# Changes to a nanobody against a HEAT repeat protein

The target is a HEAT repeat protein from the PVC group, possibly a single domain of it: MSQSHRKYEEIGEWSHEVVERALRDDDTEVLLRAVIGVSMHHDDWRYAQGLCVRLSTHHHFNVRGNAVLGFGHIARVHQQLDRATVQPIIEAALRDTNDYIRGHGHDAADDTAHFLGWSYDEKPVA

The starting nanobody, numbered sequentially rather than by an antibody scheme: DVQLVESGGGLVQPGGSLRLSCAASESSFIRSDMAWYRQGPGEQRELVAVILLGGVTAYADSVKGRFTISRDNAKNMVYLLMSNLRPEDTAVYYCNRFTRRPWGQGTQVTVSS

Folding the sequences together gives this model.
Amino acid sequence: MSQSHRKYEEIGEWSHEVVERALRDDDTEVLLRAVIGVSMHHDDWRYAQGLCVRLSTHHHFNVRGNAVLGFGHIARVHQQLDRATVQPIIEAALRDTNDYIRGHGHDAADDTAHFLGWSYDEKPVA
Amino acid sequence: DVQLVESGGGLVQPGGSLRLSCAASESSFIRSDMAWYRQGPGEQRELVAVILLGGVTAYADSVKGRFTISRDNAKNMVYLLMSNLRPEDTAVYYCNRFTRRPWGQGTQVTVSS
């Protein structure tokens, strides 16, 4: 690069090749940006869901939390998710001992309830 | 509940700069991913910038190279430094965790000559 400045990280487009490389390399910073961008903007909801499912068990808490929140983004943008696959993941997040994961789970549960009509058994904790 | 107070907006000429501040009432709130959103006249609210708890940042294309999000966890503060402002940046700016609930009143930024 002839310039010294770095390209700003974009919230938008993510190529499958970049994402797959980040997955192979376990590149946490790229995966964090990718899960957000893909869940918010990717045209193929099945691809976006698959990425979020895969990253929902990632060792890094930011990646896991944003994968769970990503289901909410997909529900809002596409009004489509595979309930049998996704709802158990959100329910597990709602019971997670980590406050970060529970918060993202709550937001995903709210979005899937609002946009897809899903119901959750867990009562709100005051 | 947690409250967020946005401040730092105002009237500025094109090409000017402003720094927006977001103060959280509780440290548990600021220990999450934080974002700035904006809503211009007649427009939908859009994500402008996000800063994750680990420090990773991301920006909308419309503000790339002009805006910088930062945080001071010791002070429970999130900032948005806006440079080279344009009339299309006119909006109410909102700080929130990187989710959709709840929204504060926001801070108005007007870019006009």

All structures and binding effects here were computed, not measured, and could be mistaken.

1. It seems that L52R, placed in the starting nanobody, is strongly unfavorable to predicted binding. Leu52, in the binder's CDR2, had packed against Leu32 and Ile36 on a target helix. With arginine there, the complex could not be modelled with confidence. A charged group probably suited this nonpolar patch poorly, so the starting sequence remained the working design.

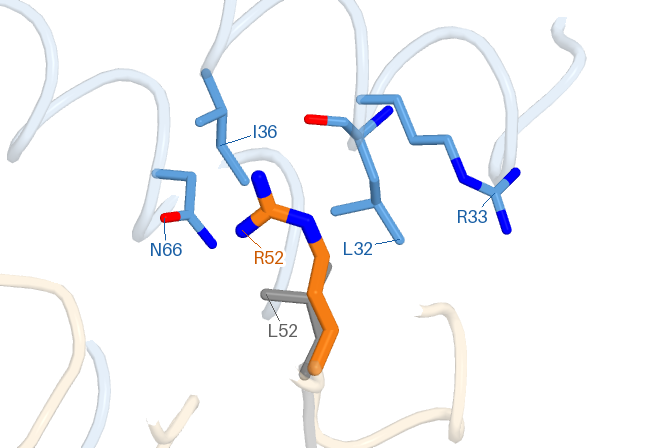
L52R laid onto the earlier pose, with the old side chain gray, the new one orange, and target Leu32, Arg33, Ile36 and Asn66 blue. In every panel, a dashed line is a polar contact in that particular model; only those that persist from model to model count as bonds in the text.

2. L52E appears to impair predicted binding severely. The opposite charge also left no reliable pose in place of the leucine's contacts with target Leu32 and Ile36. Since both signs fared badly, the likelier problem was putting any charge against these side chains, where it would shed water for little in return. Leu52 stayed.

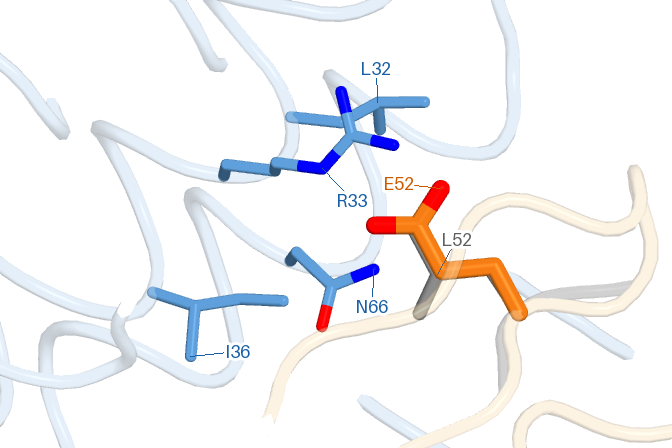
L52E laid onto the earlier pose, beside target Leu32, Arg33, Ile36 and Asn66.

3. Following D33L/T57E, the modelled complex showed much poorer binding. Binder Asp33, in CDR1, had hydrogen-bonded to target Asn66 and Tyr100 and rested against that tyrosine, while Thr57 in CDR2 had made a backbone hydrogen bond to target Arg33. The variant's placement was uncertain. Leucine cannot replace a carboxylate's hydrogen bonds, which may have mattered, but the two changes could not be separated and both were dropped.

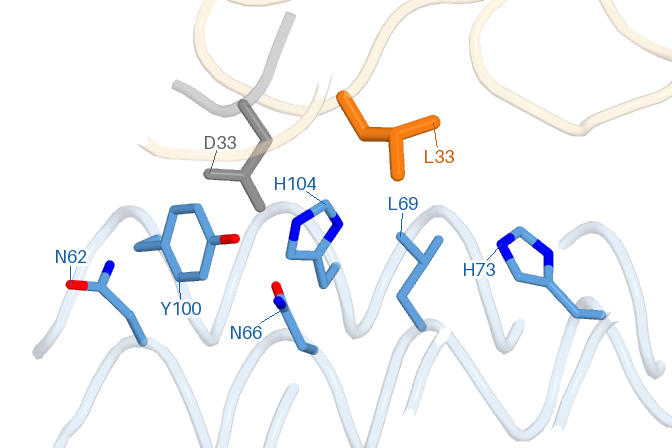
The D33L change, with target Asn62, Asn66, Tyr100 and His104.

4. A first look at F98Y suggested that it hurt predicted binding. Phe98, in the binder's CDR3, had lain against target Ile36, Met40 and Leu69, and the tyrosine version gave no dependable pose. The only addition was a hydroxyl, which may have found neither room nor a hydrogen-bonding partner among those hydrophobic residues. It was not kept.

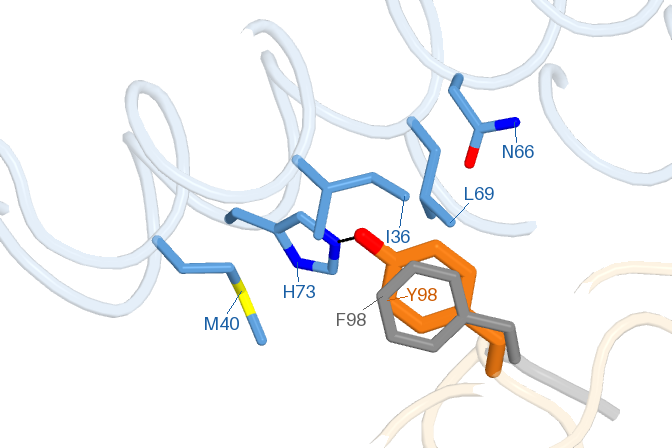
F98Y among target Ile36, Met40, Asn66, Leu69 and His73.

5. L52S, placed in the working design, seemed highly unfavorable to computed binding. Serine is uncharged, yet the prediction again failed to settle on a pose. It is polar and probably too short to cover target Leu32 and Ile36 as the leucine had. Avoiding charge was apparently not enough, and the position seemed to need hydrophobic bulk. The working design was unchanged.

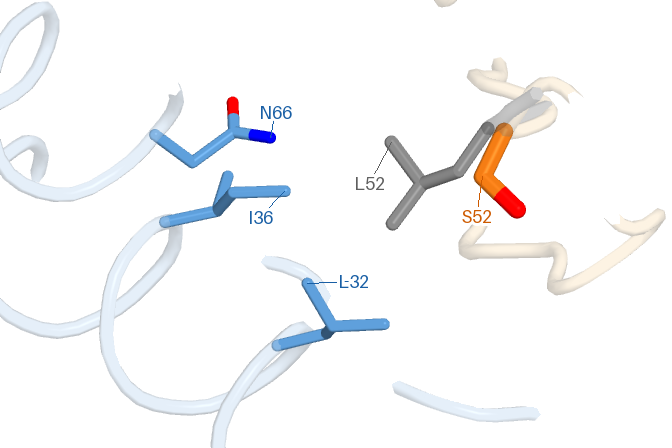
L52S laid onto the earlier pose, near target Leu32, Ile36 and Asn66.

6. L52F/R97P appears to improve predicted binding. Phe52 kept the contacts with target Leu32 and Ile36, presumably offering them a broader nonpolar face. In CDR3, Arg97 had formed a salt bridge with target Asp107, whereas proline made no lasting contact. Elsewhere, binder Asp33 gained a hydrogen bond to target Asn62, and framework Asp61 came away from the like-charged target Glu10. This comparison could not assign the gain to either change, and both entered the working design.

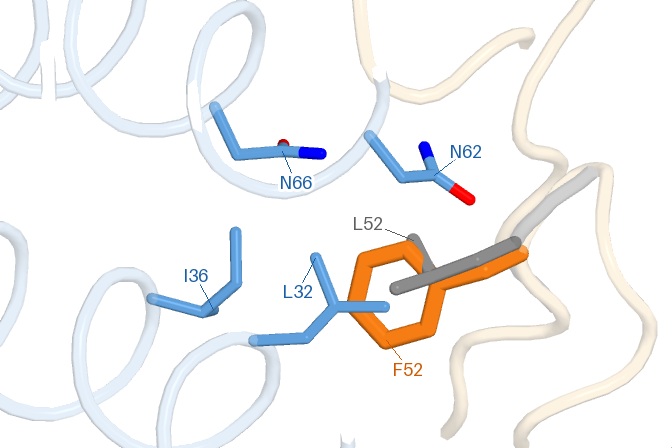
The L52F change, with target Leu32, Ile36, Asn62 and Asn66.

7. With Y59W, the complex showed weaker predicted binding. Tyr59, at the end of CDR2, had made hydrogen bonds involving the backbone with Glu10 and Ile11 in a target loop. Tryptophan only grazed Glu9, Glu10 and Ile11. A substitution leaves the main-chain groups intact, so the larger ring may have shifted them out of register with the loop. Tyr59 was retained.

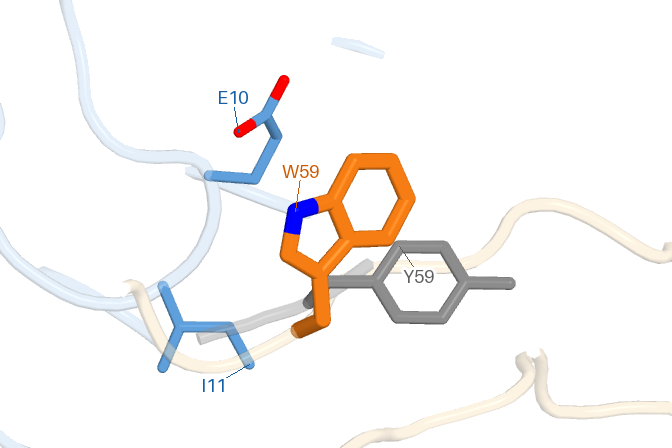
Y59W beside target Glu10 and Ile11.

8. F98Y, now tried alongside Phe52 and Pro97, seemed to hurt modelled binding badly. In this background Phe98 had packed against target Ile36 and Leu69, and with tyrosine the binder once more had no trustworthy placement. A loss in both backgrounds strengthened the inference that the site disliked the extra polarity or length of the hydroxyl. The change was discarded.

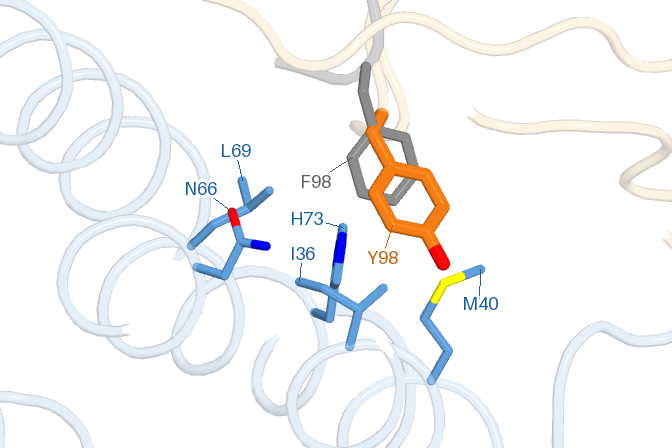
F98Y in the newer background, with target Ile36, Met40 and Leu69.

9. It seems that T57Y, introduced into the working design, is very unfavorable to predicted binding. The backbone hydrogen bond from position 57 to target Arg33 survived. Binder Lys64 picked up a contact with target Tyr8, while binder Leu53 lost its contact with target Phe61. The bulky ring may have nudged the binder across the surface, but these modest differences did not explain so large a loss. Thr57 stayed.

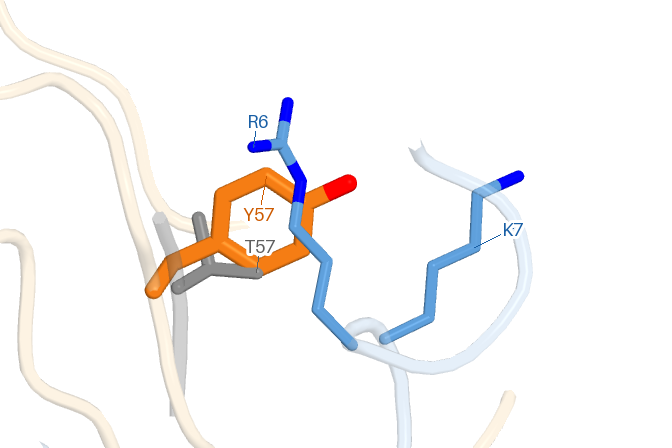
T57Y near target Arg6 and Lys7.

10. F98L appears to strengthen predicted binding. The phenylalanine had touched target Ile36 and Leu69, whereas leucine kept only Ile36, and binder Leu53 again lost target Phe61. The contacts alone therefore did not account for the gain. Possibly a smaller, more flexible hydrophobic side chain sat more easily between the target helices than a rigid ring. Leu98 joined Phe52 and Pro97 in the working design.

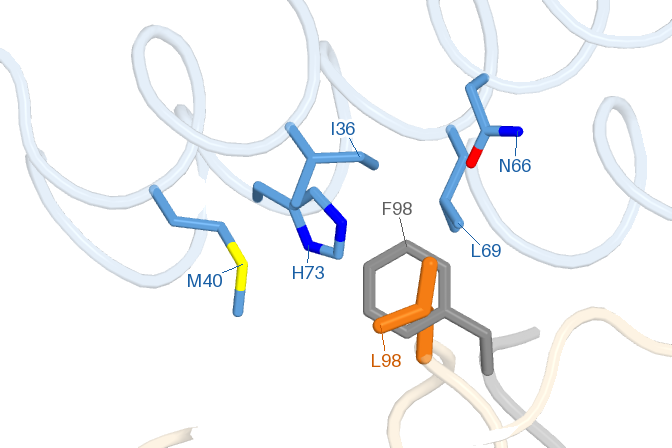
F98L among target Ile36, Met40, Asn66, Leu69 and His73.

11. After L98V, the modelled complex bound less well. Valine touched target Leu69 but gave up the leucine's contact with Ile36. It is still hydrophobic, but it is shorter and branches next to the backbone, so it may have lacked the reach or shape for this site. With the aromatic residues also trailing leucine, an intermediate size looked preferable, and Leu98 was kept.

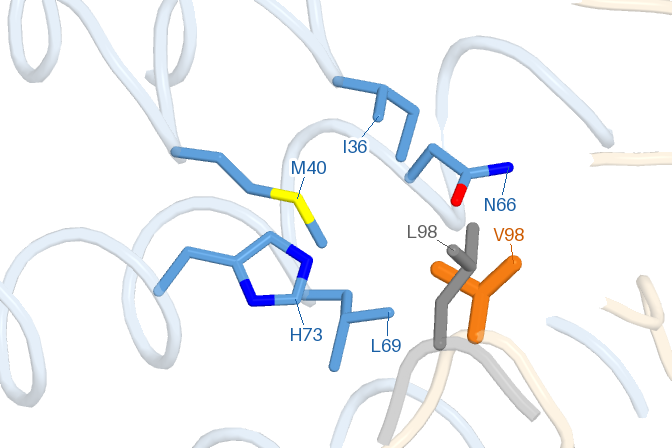
L98V with target Ile36, Met40 and Leu69.

12. P97R, a return to the original residue, seemed to help predicted binding. Where proline had no stable partner, arginine restored the salt bridge to target Asp107. Binder Arg101 also paired with target Asp110, and binder Asp33 exchanged its hydrogen bond to target Asn62 for one to His104. Binder Tyr59 lost its main-chain bond with target Ile11, and binder Thr99 left target Leu69. Charge pairing along the acidic helix probably outweighed these losses. The result also suggested that Phe52 had driven the gain in design 6, although position 98 had since changed. The working design now carried Phe52, Arg97 and Leu98.

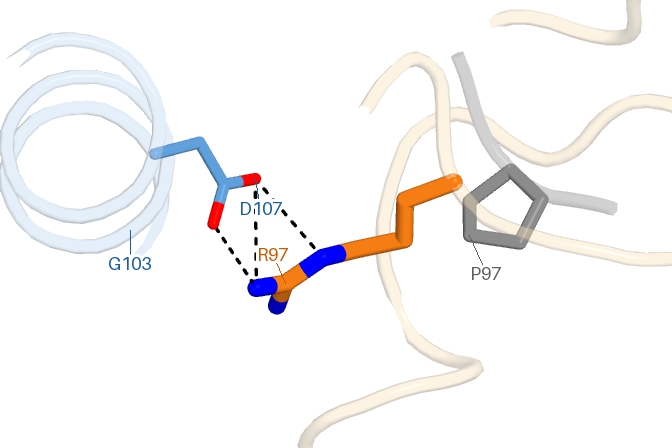
P97R with target Gly103 and Asp107.

13. L98F/R100E seemed strongly unfavorable to computed binding when added to the working design. Leu98 had by now been only lightly touching target Ile36, Met40, Asn66, Leu69 and His73. Binder Arg100, in CDR3, had formed salt bridges with target Asp110 and Asp111 and lain against His114 and Phe115. No convincing pose emerged for the variant. Glutamate would be expected to repel those aspartates, but phenylalanine had already done less well than leucine at 98, so both changes may have contributed. Neither was carried forward.

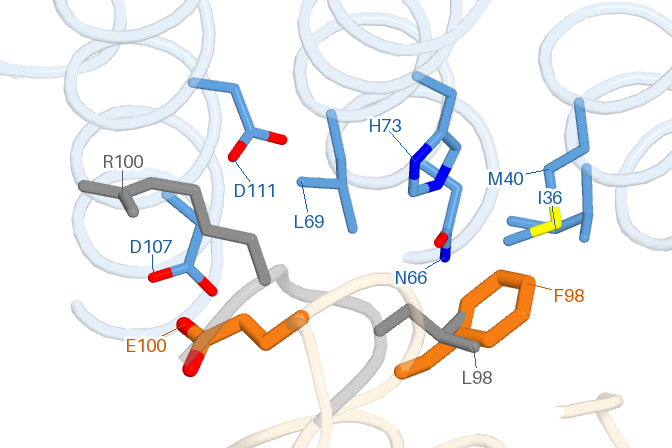
L98F/R100E laid onto the earlier pose, with target Ile36, Met40, Leu69, Asp107 and Asp111.

14. D33M/V56W appears to weaken predicted binding greatly. Binder Asp33 had been hydrogen-bonded to target Asn66, Tyr100 and His104, and Val56 in CDR2 had packed against target Glu29 and Leu32. The new complex could not be placed reliably. Methionine would forfeit that polar network, and tryptophan might have crowded the neighboring helix, though neither was tested alone. Both were set aside.

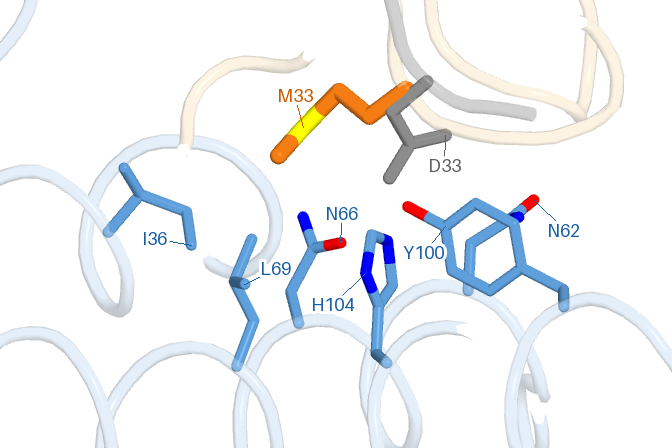
The D33M change, with target Asn62, Asn66, Tyr100 and His104.

15. Following L98R/T99S, the complex showed sharply impaired predicted binding. Leu98 had sat loosely over a largely nonpolar patch, and its CDR3 neighbor Thr99 had packed against target Asp107. The variant's pose was unresolved. Arginine would bring a charge toward target Ile36, Met40 and Leu69, while serine would remove the threonine's methyl group. The first seemed the larger chemical insult, but the pair could not show this. The working design stood.

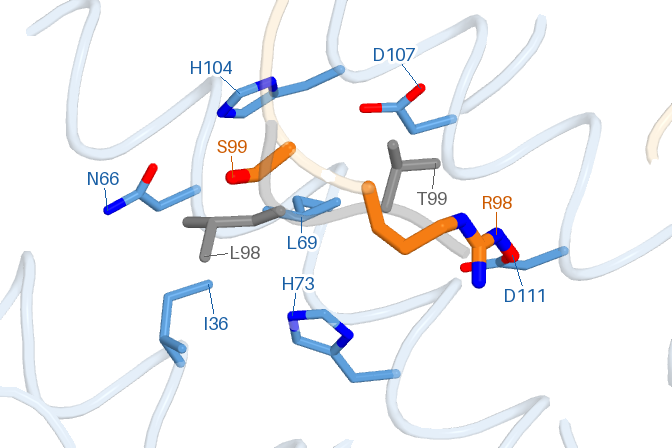
L98R/T99S with target Ile36, Leu69, His73, Asp107 and Asp111.

16. At first pass, D33W/L98A seemed to hurt modelled binding a great deal. No credible pose replaced the hydrogen bonds of binder Asp33 or the light contacts of Leu98. Tryptophan would force a large ring among target Asn66, Tyr100 and His104, and alanine would probably leave a gap near target Ile36. Every design that replaced Asp33 had now fared very poorly, though always with a second change present. This pair was dropped too.

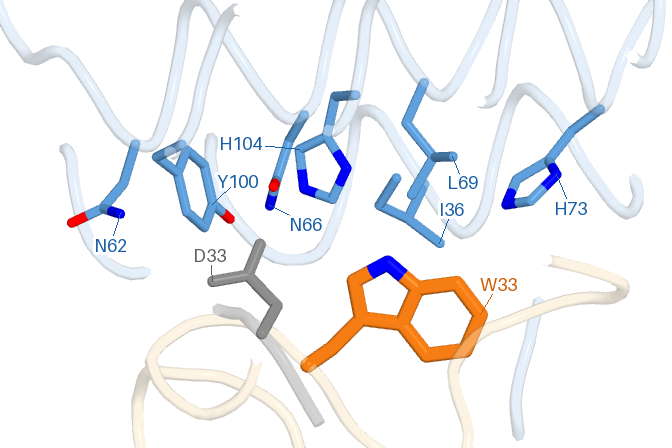
The D33W change, with target Asn62, Asn66, Tyr100 and His104.

17. It seems that V56F, placed in the working design, is of little consequence for predicted binding. Phenylalanine packed against target Glu29 and Leu32 just as valine had, and binder Asp33 regained its hydrogen bond to target Asn62. The site apparently had room for a ring but offered it little extra to grip. With no clear advantage to the change, Val56 remained.

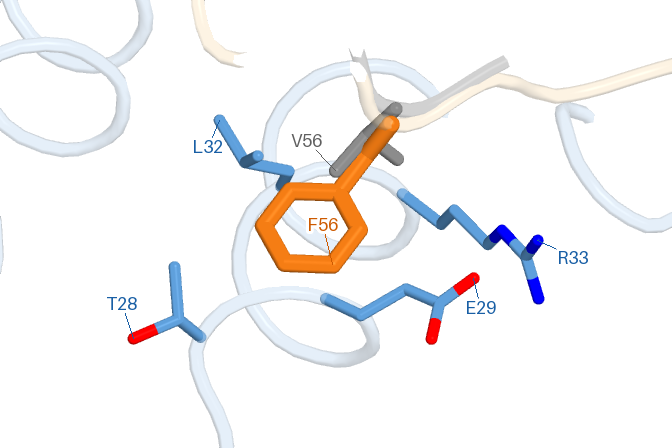
V56F beside target Thr28, Glu29, Leu32 and Arg33.

18. R100K appears to impair predicted binding. Lysine kept the positive charge but held no persistent contact, losing the arginine's salt bridges to target Asp110 and Asp111 and its packing against His114 and Phe115. Binder Arg101 took up a contact with His114, evidently without making up the difference. Arginine's longer reach and flat guanidinium group probably let it span the carboxylates while lying against the rings. Arg100 was retained.

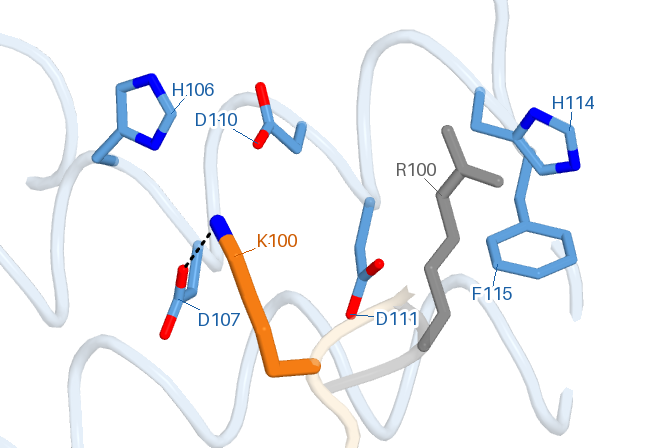
R100K with target Asp110, Asp111, His114 and Phe115.

The best design overall was design 12, which differed from the start by L52F/F98L. It was predicted to bind far better than the starting nanobody, and its interface was modelled with confidence.

Its sequence: DVQLVESGGGLVQPGGSLRLSCAASESSFIRSDMAWYRQGPGEQRELVAVIFLGGVTAYADSVKGRFTISRDNAKNMVYLLMSNLRPEDTAVYYCNRLTRRPWGQGTQVTVSS

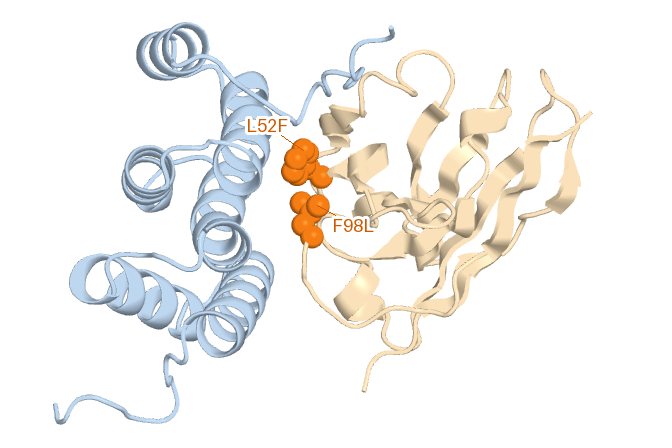
The whole final complex, with the target pale blue, the binder pale orange, and the side chains changed by L52F/F98L as orange spheres.

For this target, the predictions favor hydrophobic side chains of the right size over the patch formed by Leu32, Ile36, Met40 and Leu69. Binder position 52 did best with phenylalanine and very poorly with charged or small polar residues. Position 98 preferred leucine to phenylalanine or valine, despite touching the target only lightly, and tyrosine there is best avoided. Position 56 accepted valine and phenylalanine about equally.

The predictions also favor arginines in CDR3 facing the target's acidic helix: binder Arg97 for Asp107, Arg100 for Asp110 and Asp111, and Arg101 for Asp110. Proline at 97 and even lysine at 100 did less well. Binder Asp33 looks worth keeping for its hydrogen bonds to target Asn66, Tyr100 and His104, although the evidence against hydrophobic replacements came only from paired changes. Finally, the models favor leaving binder Thr57 and Tyr59 to make their backbone hydrogen bonds with target Arg33 and Glu10, since a bulkier aromatic residue at either position lowered predicted binding.